A nanobody against a bacterial DUF4145 domain-containing protein

Picture a glutamate on a helix, its negative charge set among an arginine, a lysine and several greasy side chains. It belongs to our target, a bacterial DUF4145 domain-containing protein, and our binder, a nanobody, reaches it with two different loops. Every structure and binding effect we discuss is a computed prediction, and nothing has been measured.

Here is the target: MDQETVRIFPAPQDVSEDLPERARAYLDQAISSLSAPAGAVMLAASAVDSMLKAKNLTSGGLYARIDEAAKAHLITAEMAQWAHDVRLDANDQRHADDSAPLPDEAQARKCVEFALALGQFMFVLPARVQRGIKSAQGAT

And here is the starting nanobody: QVQLVESGGGLVQAEGSLRLSCLVSGDIFIYLYMGWYRQAPGKQREFVARISVLGKTKYADSVRGRFTISKDNSKKTLYLQMGSLQPEDTAVYYCRLESSDTYWGQGTQVTVSS

Folding the sequences together gives this model.
Amino acid sequence: MDQETVRIFPAPQDVSEDLPERARAYLDQAISSLSAPAGAVMLAASAVDSMLKAKNLTSGGLYARIDEAAKAHLITAEMAQWAHDVRLDANDQRHADDSAPLPDEAQARKCVEFALALGQFMFVLPARVQRGIKSAQGAT
Amino acid sequence: QVQLVESGGGLVQAEGSLRLSCLVSGDIFIYLYMGWYRQAPGKQREFVARISVLGKTKYADSVRGRFTISKDNSKKTLYLQMGSLQPEDTAVYYCRLESSDTYWGQGTQVTVSS
């Protein structure tokens, strides 16, 4: 009778419970700083950096480590492309370039949204899956 | 795609309480903020309260201490608990969801009589 929608992505949940502590702190600050977009982008990139470090991806620039995460199946190839598209490159890929425009609020929102999605995929979803496995194994 | 449907509005006496709900339907993967705005007749729409995806809240000074915003992610629902209502709180209340795009509900009327 009930039509259950099967979703492979979790519903919007409180992602803060499963995120690494430093990544959560950077994300809190980024979300609160959207009216200062250049700063919000830097904070989002710092959150991504801390997430990658928590998965032992510590060598190379930010985008190289994101590509390695995709090769290791921690994220999809599409998520790695998304990272490149949102331009997380404040301090990891190039110096401040006097010819490049500063990010606006819309760009900062996209960067923070990516960082939240990365945290969901790398930490929140696996933790929820693991809790589901433990519940099934513990059922009487 | 994404739709926001408010409910819980109505007529209430001064000093009364109401609880507004906003159901998020459709597929939303990630959001930054959900919140409530209101618009009284002849006035601009104004901020009431918001909650971030990580749970941080902010309130307009005019409602601080009287209103409480909350969310239930498993039910895809945003709430506004309104207490100590005054005639000045009379307005259409709108739910807002912020992601890379911004979404608004159609609004629910709250009327506070003296």
């Amino acid at each position: 009778m009930d039509q259950e929608t099967v979703r492979i992505f979790p519903a919007p949940q409180d992602v803060s419970e499963d995120l690494p502590e430093r990544a959560r702190a950077y994300l809190d600050q980024a979300i609160s700083s959207l009216s200062a977009p250049a700063g919000a982008v830097m904070l989002a990139a710092s959150a991504v950096d801390s997430m990658l470090k928590a998965k032992n991806l510590t060598s190379g620039g930010l985008y190289a480590r994101i590509d390695e995460a995709a090769k290791a199946h921690l994220i999809t190839a599409e998520m790695a492309q998304w990272a490149h598209d949102v331009r997380l490159d404040a301090n990891d890929q190039r110096h401040a370039d006097d010819s490049a425009p500063l990010p606006d609020e819309a760009q900062a929102r996209k960067c923070v949204e990516f960082a939240l999605a990365l945290g969901q995929f790398m930490f929140v979803l696996p933790a929820r899956v693991q809790r589901g496995i433990k519940s099934a194994q513990g059922a009487t | 795609q994404v739709q926001l449907v408010e409910s819980g509005g109505g007529l209430v006496q001064a000093e009364g309480s109401l609880r507004l709900s906003c159901l998020v339907s459709g597929d939303i993967f990630i959001y930054l903020y959900m919140g409530w705005y209101r618009q009284a007749p002849g006035k601009q729409r104004e901020f009431v309260a918001r909650i971030s995806v990580l749970g941080k809240t902010k309130y307009a000074d005019s409602v601080r201490g009287r209103f409480t915003i909350s969310k239930d992610n498993s039910k895809k629902t945003l709430y506004l608990q309104m207490g100590s209502l005054q005639p000045e709180d009379t307005a259409v209340y709108y739910c807002r969801l912020e992601s890379s795009d911004t979404y608004w509900g159609q609004g629910t009327q709250v009327t506070v009589s003296s």

Numbering runs sequentially along each chain, with no antibody scheme. The glutamate is the target's Glu113, and Ser100 in the binder's CDR3 loop hydrogen-bonds to it, while nearby Glu98 forms a salt bridge with the target's Arg109. CDR1 lies along the same helix, from Arg109 to Ala117, and CDR2 reaches a patch around the target's Leu27, Asp28 and Ile31. We compare each variant with the reference, meaning the best design so far.

We begin in CDR1, with valine in place of Ile30 and phenylalanine in place of Tyr33. Predicted binding is stronger. Valine, though smaller, keeps isoleucine's contacts with the target's Glu113, Leu116 and Ala117. Phenylalanine still rests on the target's Ile31, but gives up tyrosine's hydrogen bond to that residue's backbone. The bond seems dispensable, though we cannot say which edit brings the gain. Both carry forward into the new reference.

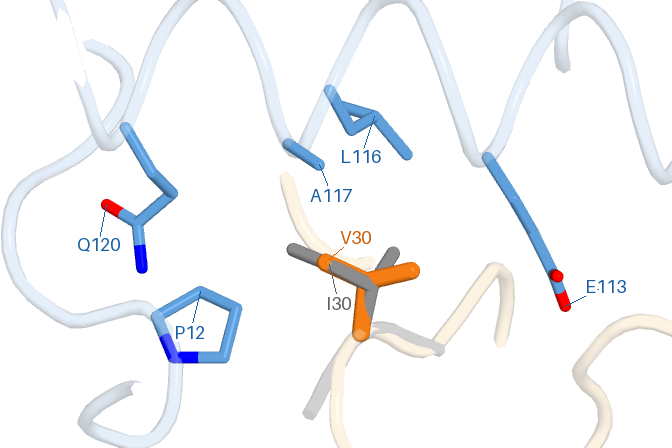
Valine in place of Ile30 near the target's Glu113, Leu116 and Ala117, with the old side chain gray, the new one orange and target residues blue. Only one of the repeated predictions is pictured each time, with dashes for its possible hydrogen bonds; the text follows the consensus of the predictions, so the two can differ.

Now take leucine in place of Ser100, in CDR3. Computed binding goes down sharply. In the reference, this serine makes a backbone hydrogen bond with the target's Glu113; with leucine, the nanobody has no reliable placement on the target. A bulky, greasy group may sit poorly at this charged spot.

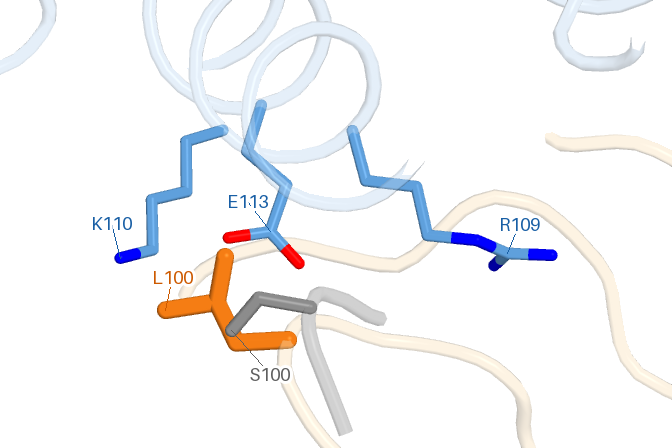
Leucine in place of Ser100, laid onto the earlier design's pose, with the target's Arg109, Lys110 and Glu113.

What about threonine in place of Ser100? This is predicted to be very damaging, and again the complex cannot be modelled with confidence. Threonine keeps the hydroxyl and adds only a methyl group, so a hydroxyl alone is not enough. Branching next to the backbone may disturb the loop shape that meets the target's Glu113.

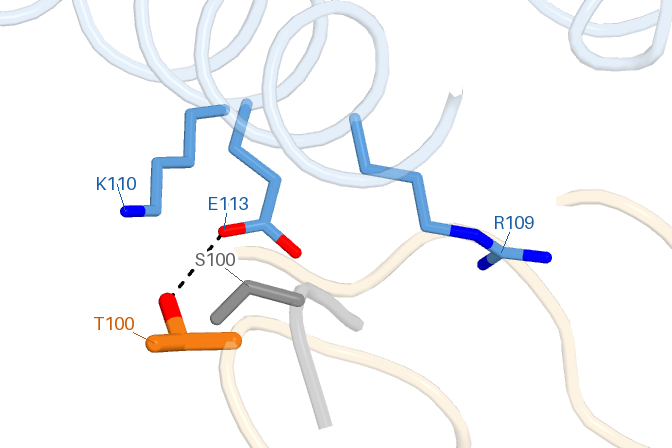
Threonine in place of Ser100, with the target's Arg109, Lys110 and Glu113.

Back in CDR1, we pair asparagine in place of Phe29 with phenylalanine in place of Leu32. Together they are expected to hurt. Position 29 loses its hold on the target's Ala117 and only grazes Gln120. The ring at 32 keeps leucine's contacts with the target's Arg109, Val112 and Glu113, and adds Leu34 and Leu116. Meanwhile the binder's Glu98 packs against the target's Arg109 but comes near Glu105, a like charge. Lost hydrophobic contact or repulsion could outweigh the added packing, and the two edits cannot be judged separately.

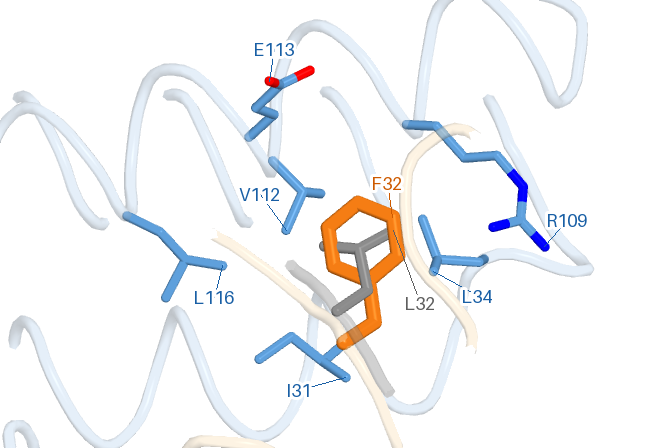
Phenylalanine in place of Leu32, with the target's Ile31, Leu34, Arg109, Val112, Glu113 and Leu116.

The next variant has aspartate in place of Tyr31 in CDR1 and glutamine in place of Ser99 in CDR3. Predicted binding is far weaker, with no dependable binding arrangement. Both original residues make only slight contact, Tyr31 with the target's Leu116 and Ser99 with its Arg109 and Glu113. Those contacts do not explain so large a loss, and either edit could be responsible.

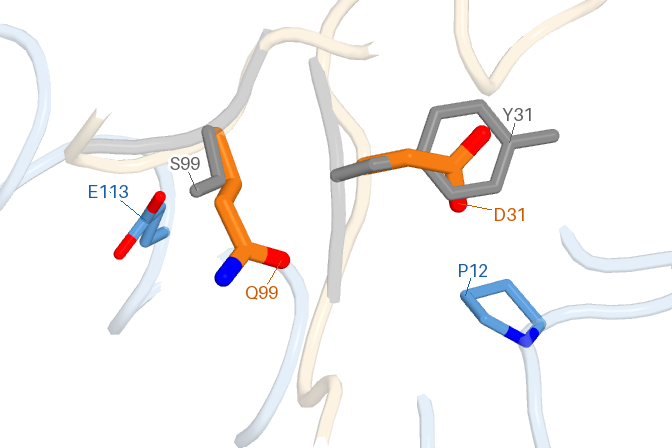
Glutamine in place of Ser99 and aspartate in place of Tyr31, laid onto the earlier design's pose, with the target's Pro12 and Glu113.

Methionine in place of Tyr31, on its own, is expected to hurt a great deal. The light touch on the target's Leu116 gives way to a complex of uncertain geometry. Since neither an acid nor a flexible hydrophobic chain has served here, the tyrosine may support the shape of CDR1, although the interface contacts cannot show that.

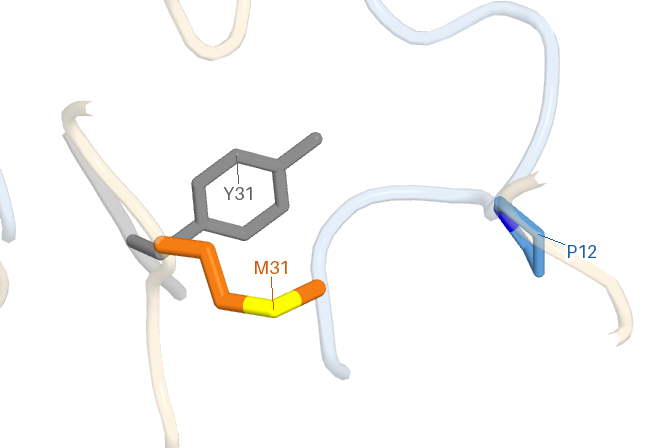
Methionine in place of Tyr31, with the target's Pro12.

With asparagine in place of Asp27 in CDR1, computed binding is about the same. The aspartate forms a salt bridge with the target's Arg7 in the starting design, but in the reference it has no lasting contact, and neither does asparagine. The charge appears to matter little, and the reference stays.

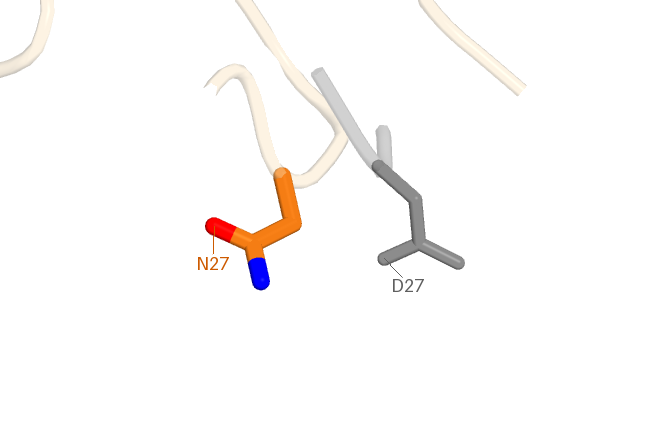
Asparagine in place of Asp27, with the old binder laid onto the new pose and no target residue close enough to draw.

Next door, leucine in place of Ile28 is predicted to be tolerated, without a gain. Neither side chain engages the target consistently, so moving the branch point plausibly leaves the interface alone. We keep isoleucine.

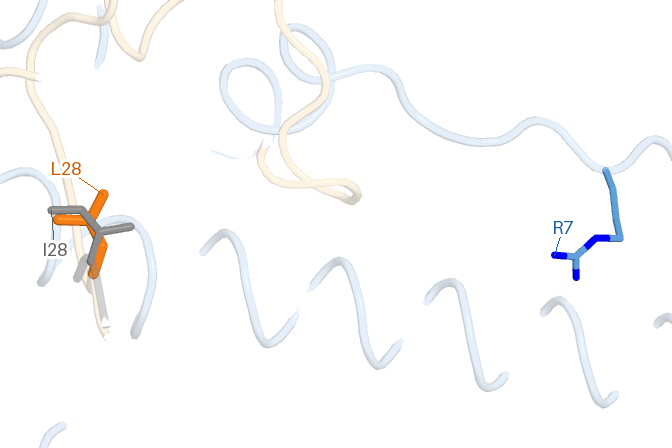
Leucine in place of Ile28, with the target's Arg7.

Consider alanine in place of Ser99. Computed binding falls steeply, and the nanobody no longer docks convincingly. The serine only brushes the target's Arg109 and Glu113, yet all we have removed is its hydroxyl. Crowding is hardly the problem, so that hydroxyl may be steadying CDR3 or its approach to the glutamate.

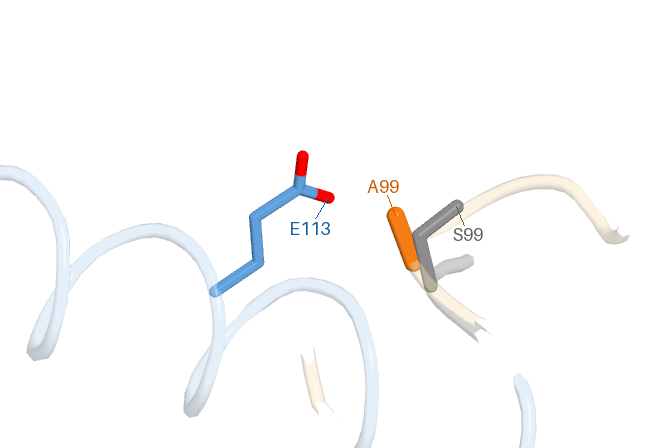
Alanine in place of Ser99, with the target's Glu113.

Threonine in place of Val30 is predicted to be damaging. Valine sits against the target's Glu113, Leu116 and Ala117, whereas threonine retains only Glu113. The two side chains have nearly the same shape, with a hydroxyl replacing a methyl, so the likely lesson is that the target's leucine and alanine want a nonpolar neighbor.

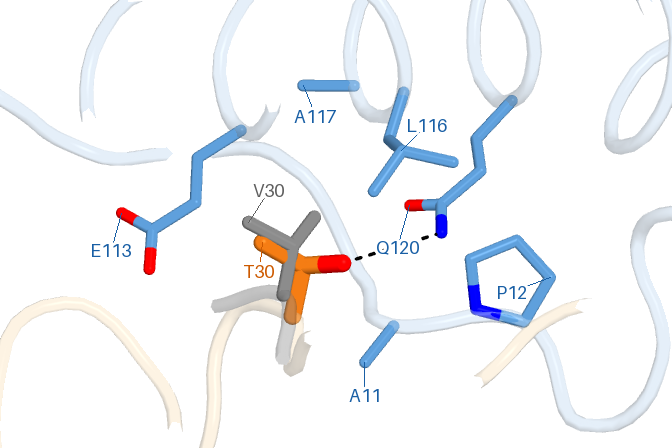
Threonine in place of Val30, with the target's Ala11, Pro12, Glu113, Leu116, Ala117 and Gln120.

We return to CDR3 for leucine in place of Ser99. Predicted binding is much weaker. Serine's slight contacts with the target's Arg109 and Glu113 are replaced by no trustworthy pose at all. Hydrophobic bulk apparently cannot make up for the missing hydroxyl.

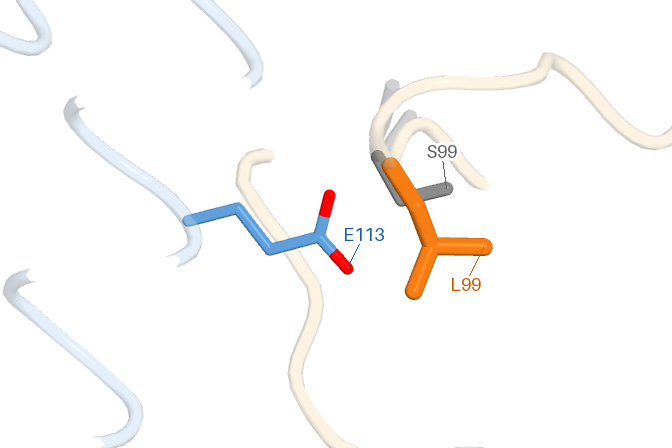
Leucine in place of Ser99, with the target's Glu113.

Then comes tyrosine in place of Ser99, which is also expected to hurt badly and leaves the complex unresolved. Tyrosine has a hydroxyl, but holds it at the far end of a large ring. Together, the variants at 99 suggest a need for a small polar group close to the backbone, near the target's Glu113.

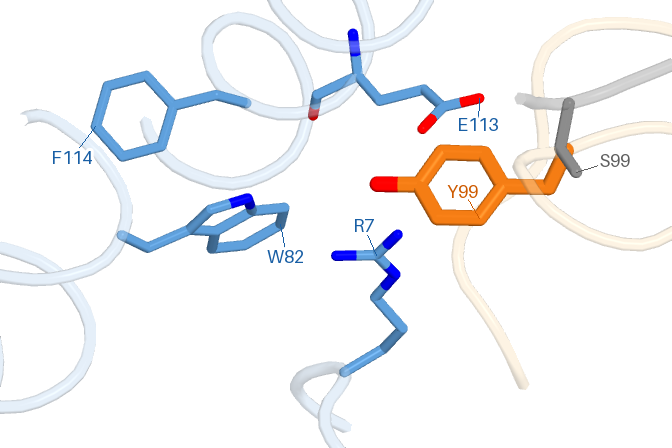
Tyrosine in place of Ser99, with the target's Arg7, Trp82, Glu113 and Phe114.

In CDR1, leucine in place of Phe29 leaves predicted binding essentially unchanged. Phenylalanine lies on the target's Ala117, and leucine finds Trp82 instead. One hydrophobic contact seems to stand in for another, so a ring is not essential here. The reference retains phenylalanine.

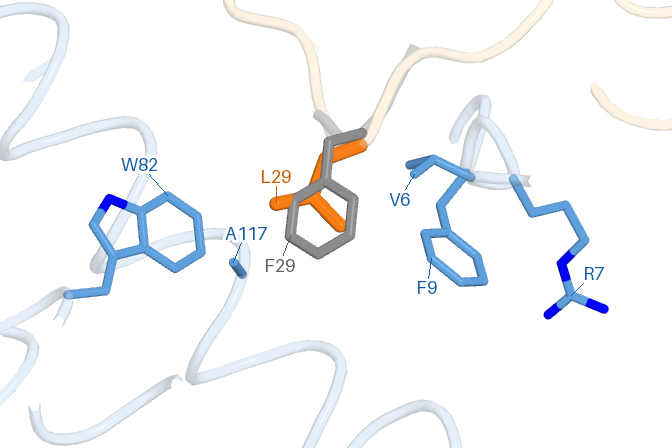
Leucine in place of Phe29, with the target's Val6, Arg7, Phe9, Trp82 and Ala117.

Turn to CDR2, with phenylalanine in place of Leu54. This edit is predicted to be advantageous. Leucine packs against the target's Arg24, Leu27, Asp28 and Ile31, and makes a backbone hydrogen bond with Arg24. The ring loses that bond, but keeps the packing and extends it to Ser16, Leu19 and Leu116. Elsewhere, the binder's Phe33 gains contact with the target's Leu34, and the binder's Lys56 settles against the target's Asp28 in a salt bridge. The larger side chain probably fills the space between helices more completely. This variant becomes the reference.

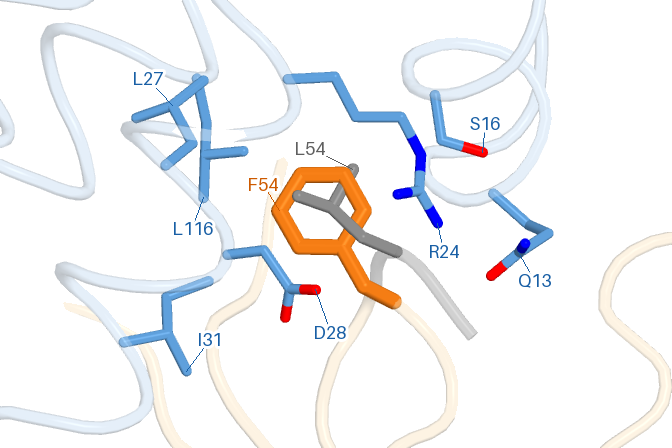
Phenylalanine in place of Leu54, with the target's Gln13, Ser16, Arg24, Leu27, Asp28, Ile31 and Leu116.

With arginine in place of Ser100, computed binding goes down. In the present reference, serine touches the target's Lys110 and hydrogen-bonds to Glu113 through both backbone and side chain. Arginine keeps the backbone bond and leans on Glu113, but loses the side-chain bond and the Lys110 contact, and the binder's Leu32 slips off the target's Val112. A positive charge might seem a natural partner for glutamate, yet no salt bridge appears. As with leucine and threonine, serine's compact shape seems the better fit.

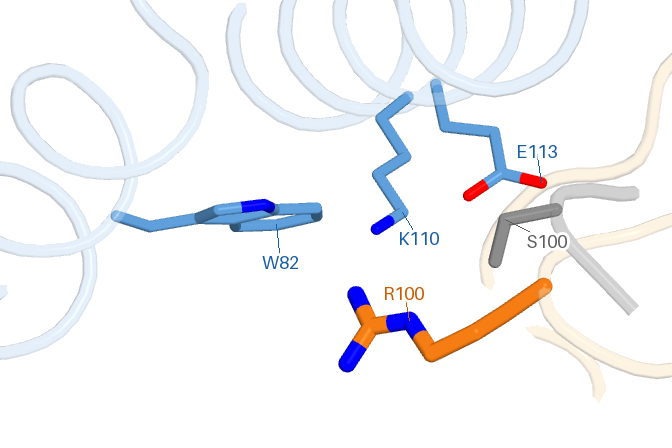
Arginine in place of Ser100, with the target's Trp82, Lys110 and Glu113.

Now put isoleucine in place of Leu32, in CDR1. The edit is expected to help. Both side chains contact the target's Arg109 and Val112, but isoleucine trades Glu113 for the target's Ile31. The binder's Val30 also comes away from Glu113. A reasonable reading is that these greasy side chains now face more nonpolar surface and less charge. We carry isoleucine forward in the reference.

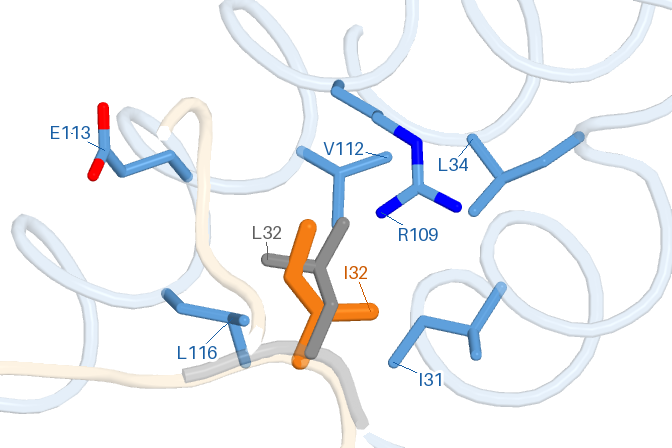
Isoleucine in place of Leu32, with the target's Ile31, Leu34, Arg109, Val112, Glu113 and Leu116.

On that background, we try leucine in place of Phe54, restoring the starting residue. Predicted binding is weaker. Leucine recovers the backbone hydrogen bond with the target's Arg24 and still touches Ser16, Arg24, Leu27, Asp28 and Ile31, but it falls short of Leu19 and Leu116. This supports the inference that the ring's hydrophobic reach is worth more than that bond, and phenylalanine stays.

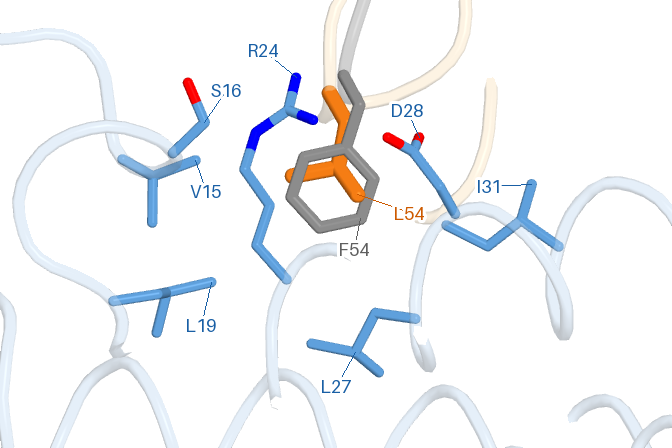
Leucine in place of Phe54, with the target's Val15, Ser16, Leu19, Arg24, Leu27, Asp28 and Ile31.

The best design overall therefore carries Val30, Ile32, Phe33 and Phe54. Its interface is modelled with confidence, and its predicted binding is far stronger than that of the starting nanobody.

Here is its sequence: QVQLVESGGGLVQAEGSLRLSCLVSGDIFVYIFMGWYRQAPGKQREFVARISVFGKTKYADSVRGRFTISKDNSKKTLYLQMGSLQPEDTAVYYCRLESSDTYWGQGTQVTVSS

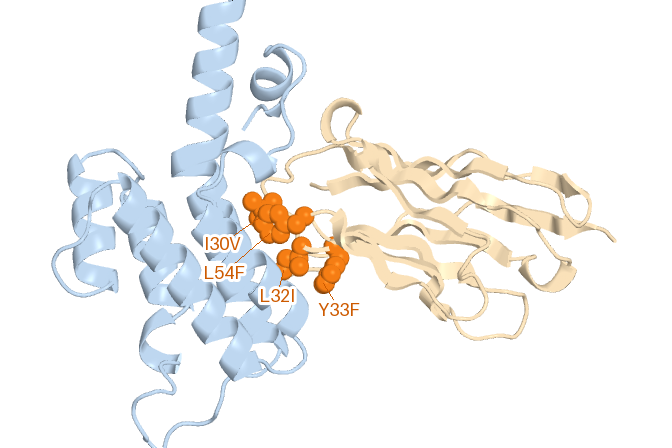
The whole final complex, with the target pale blue, the binder pale orange and the side chains that differ from the start as orange spheres.

So what does this target want from a binder? The predictions favor hydrophobic side chains shaped to its helices. An aromatic ring at binder position 54 spans the target's Leu19, Leu27, Ile31 and Leu116, with the binder's Val53 also resting on Leu116. In CDR1, they favor valine at 30 against the target's Leu116 and Ala117, and isoleucine at 32 against its Ile31 and Val112. Phenylalanine at 33 covers the target's Ile31 and Leu34, though its own contribution is never isolated, and position 29 accepts phenylalanine or leucine.

Around the target's charges, the predictions favor keeping serines at binder positions 99 and 100, both of which hydrogen-bond to Glu113 in the final model. Salt bridges lie on either side of the hydrophobic patch, from the binder's Glu98 to the target's Arg109 and from its Lys56 to the target's Asp28. Binder positions 27 and 28 accept the conservative edits tried. What the predictions warn against is a polar group at 30, a smaller side chain at 54, and replacing Tyr31 or either serine, even where a residue seems to make little contact with the target.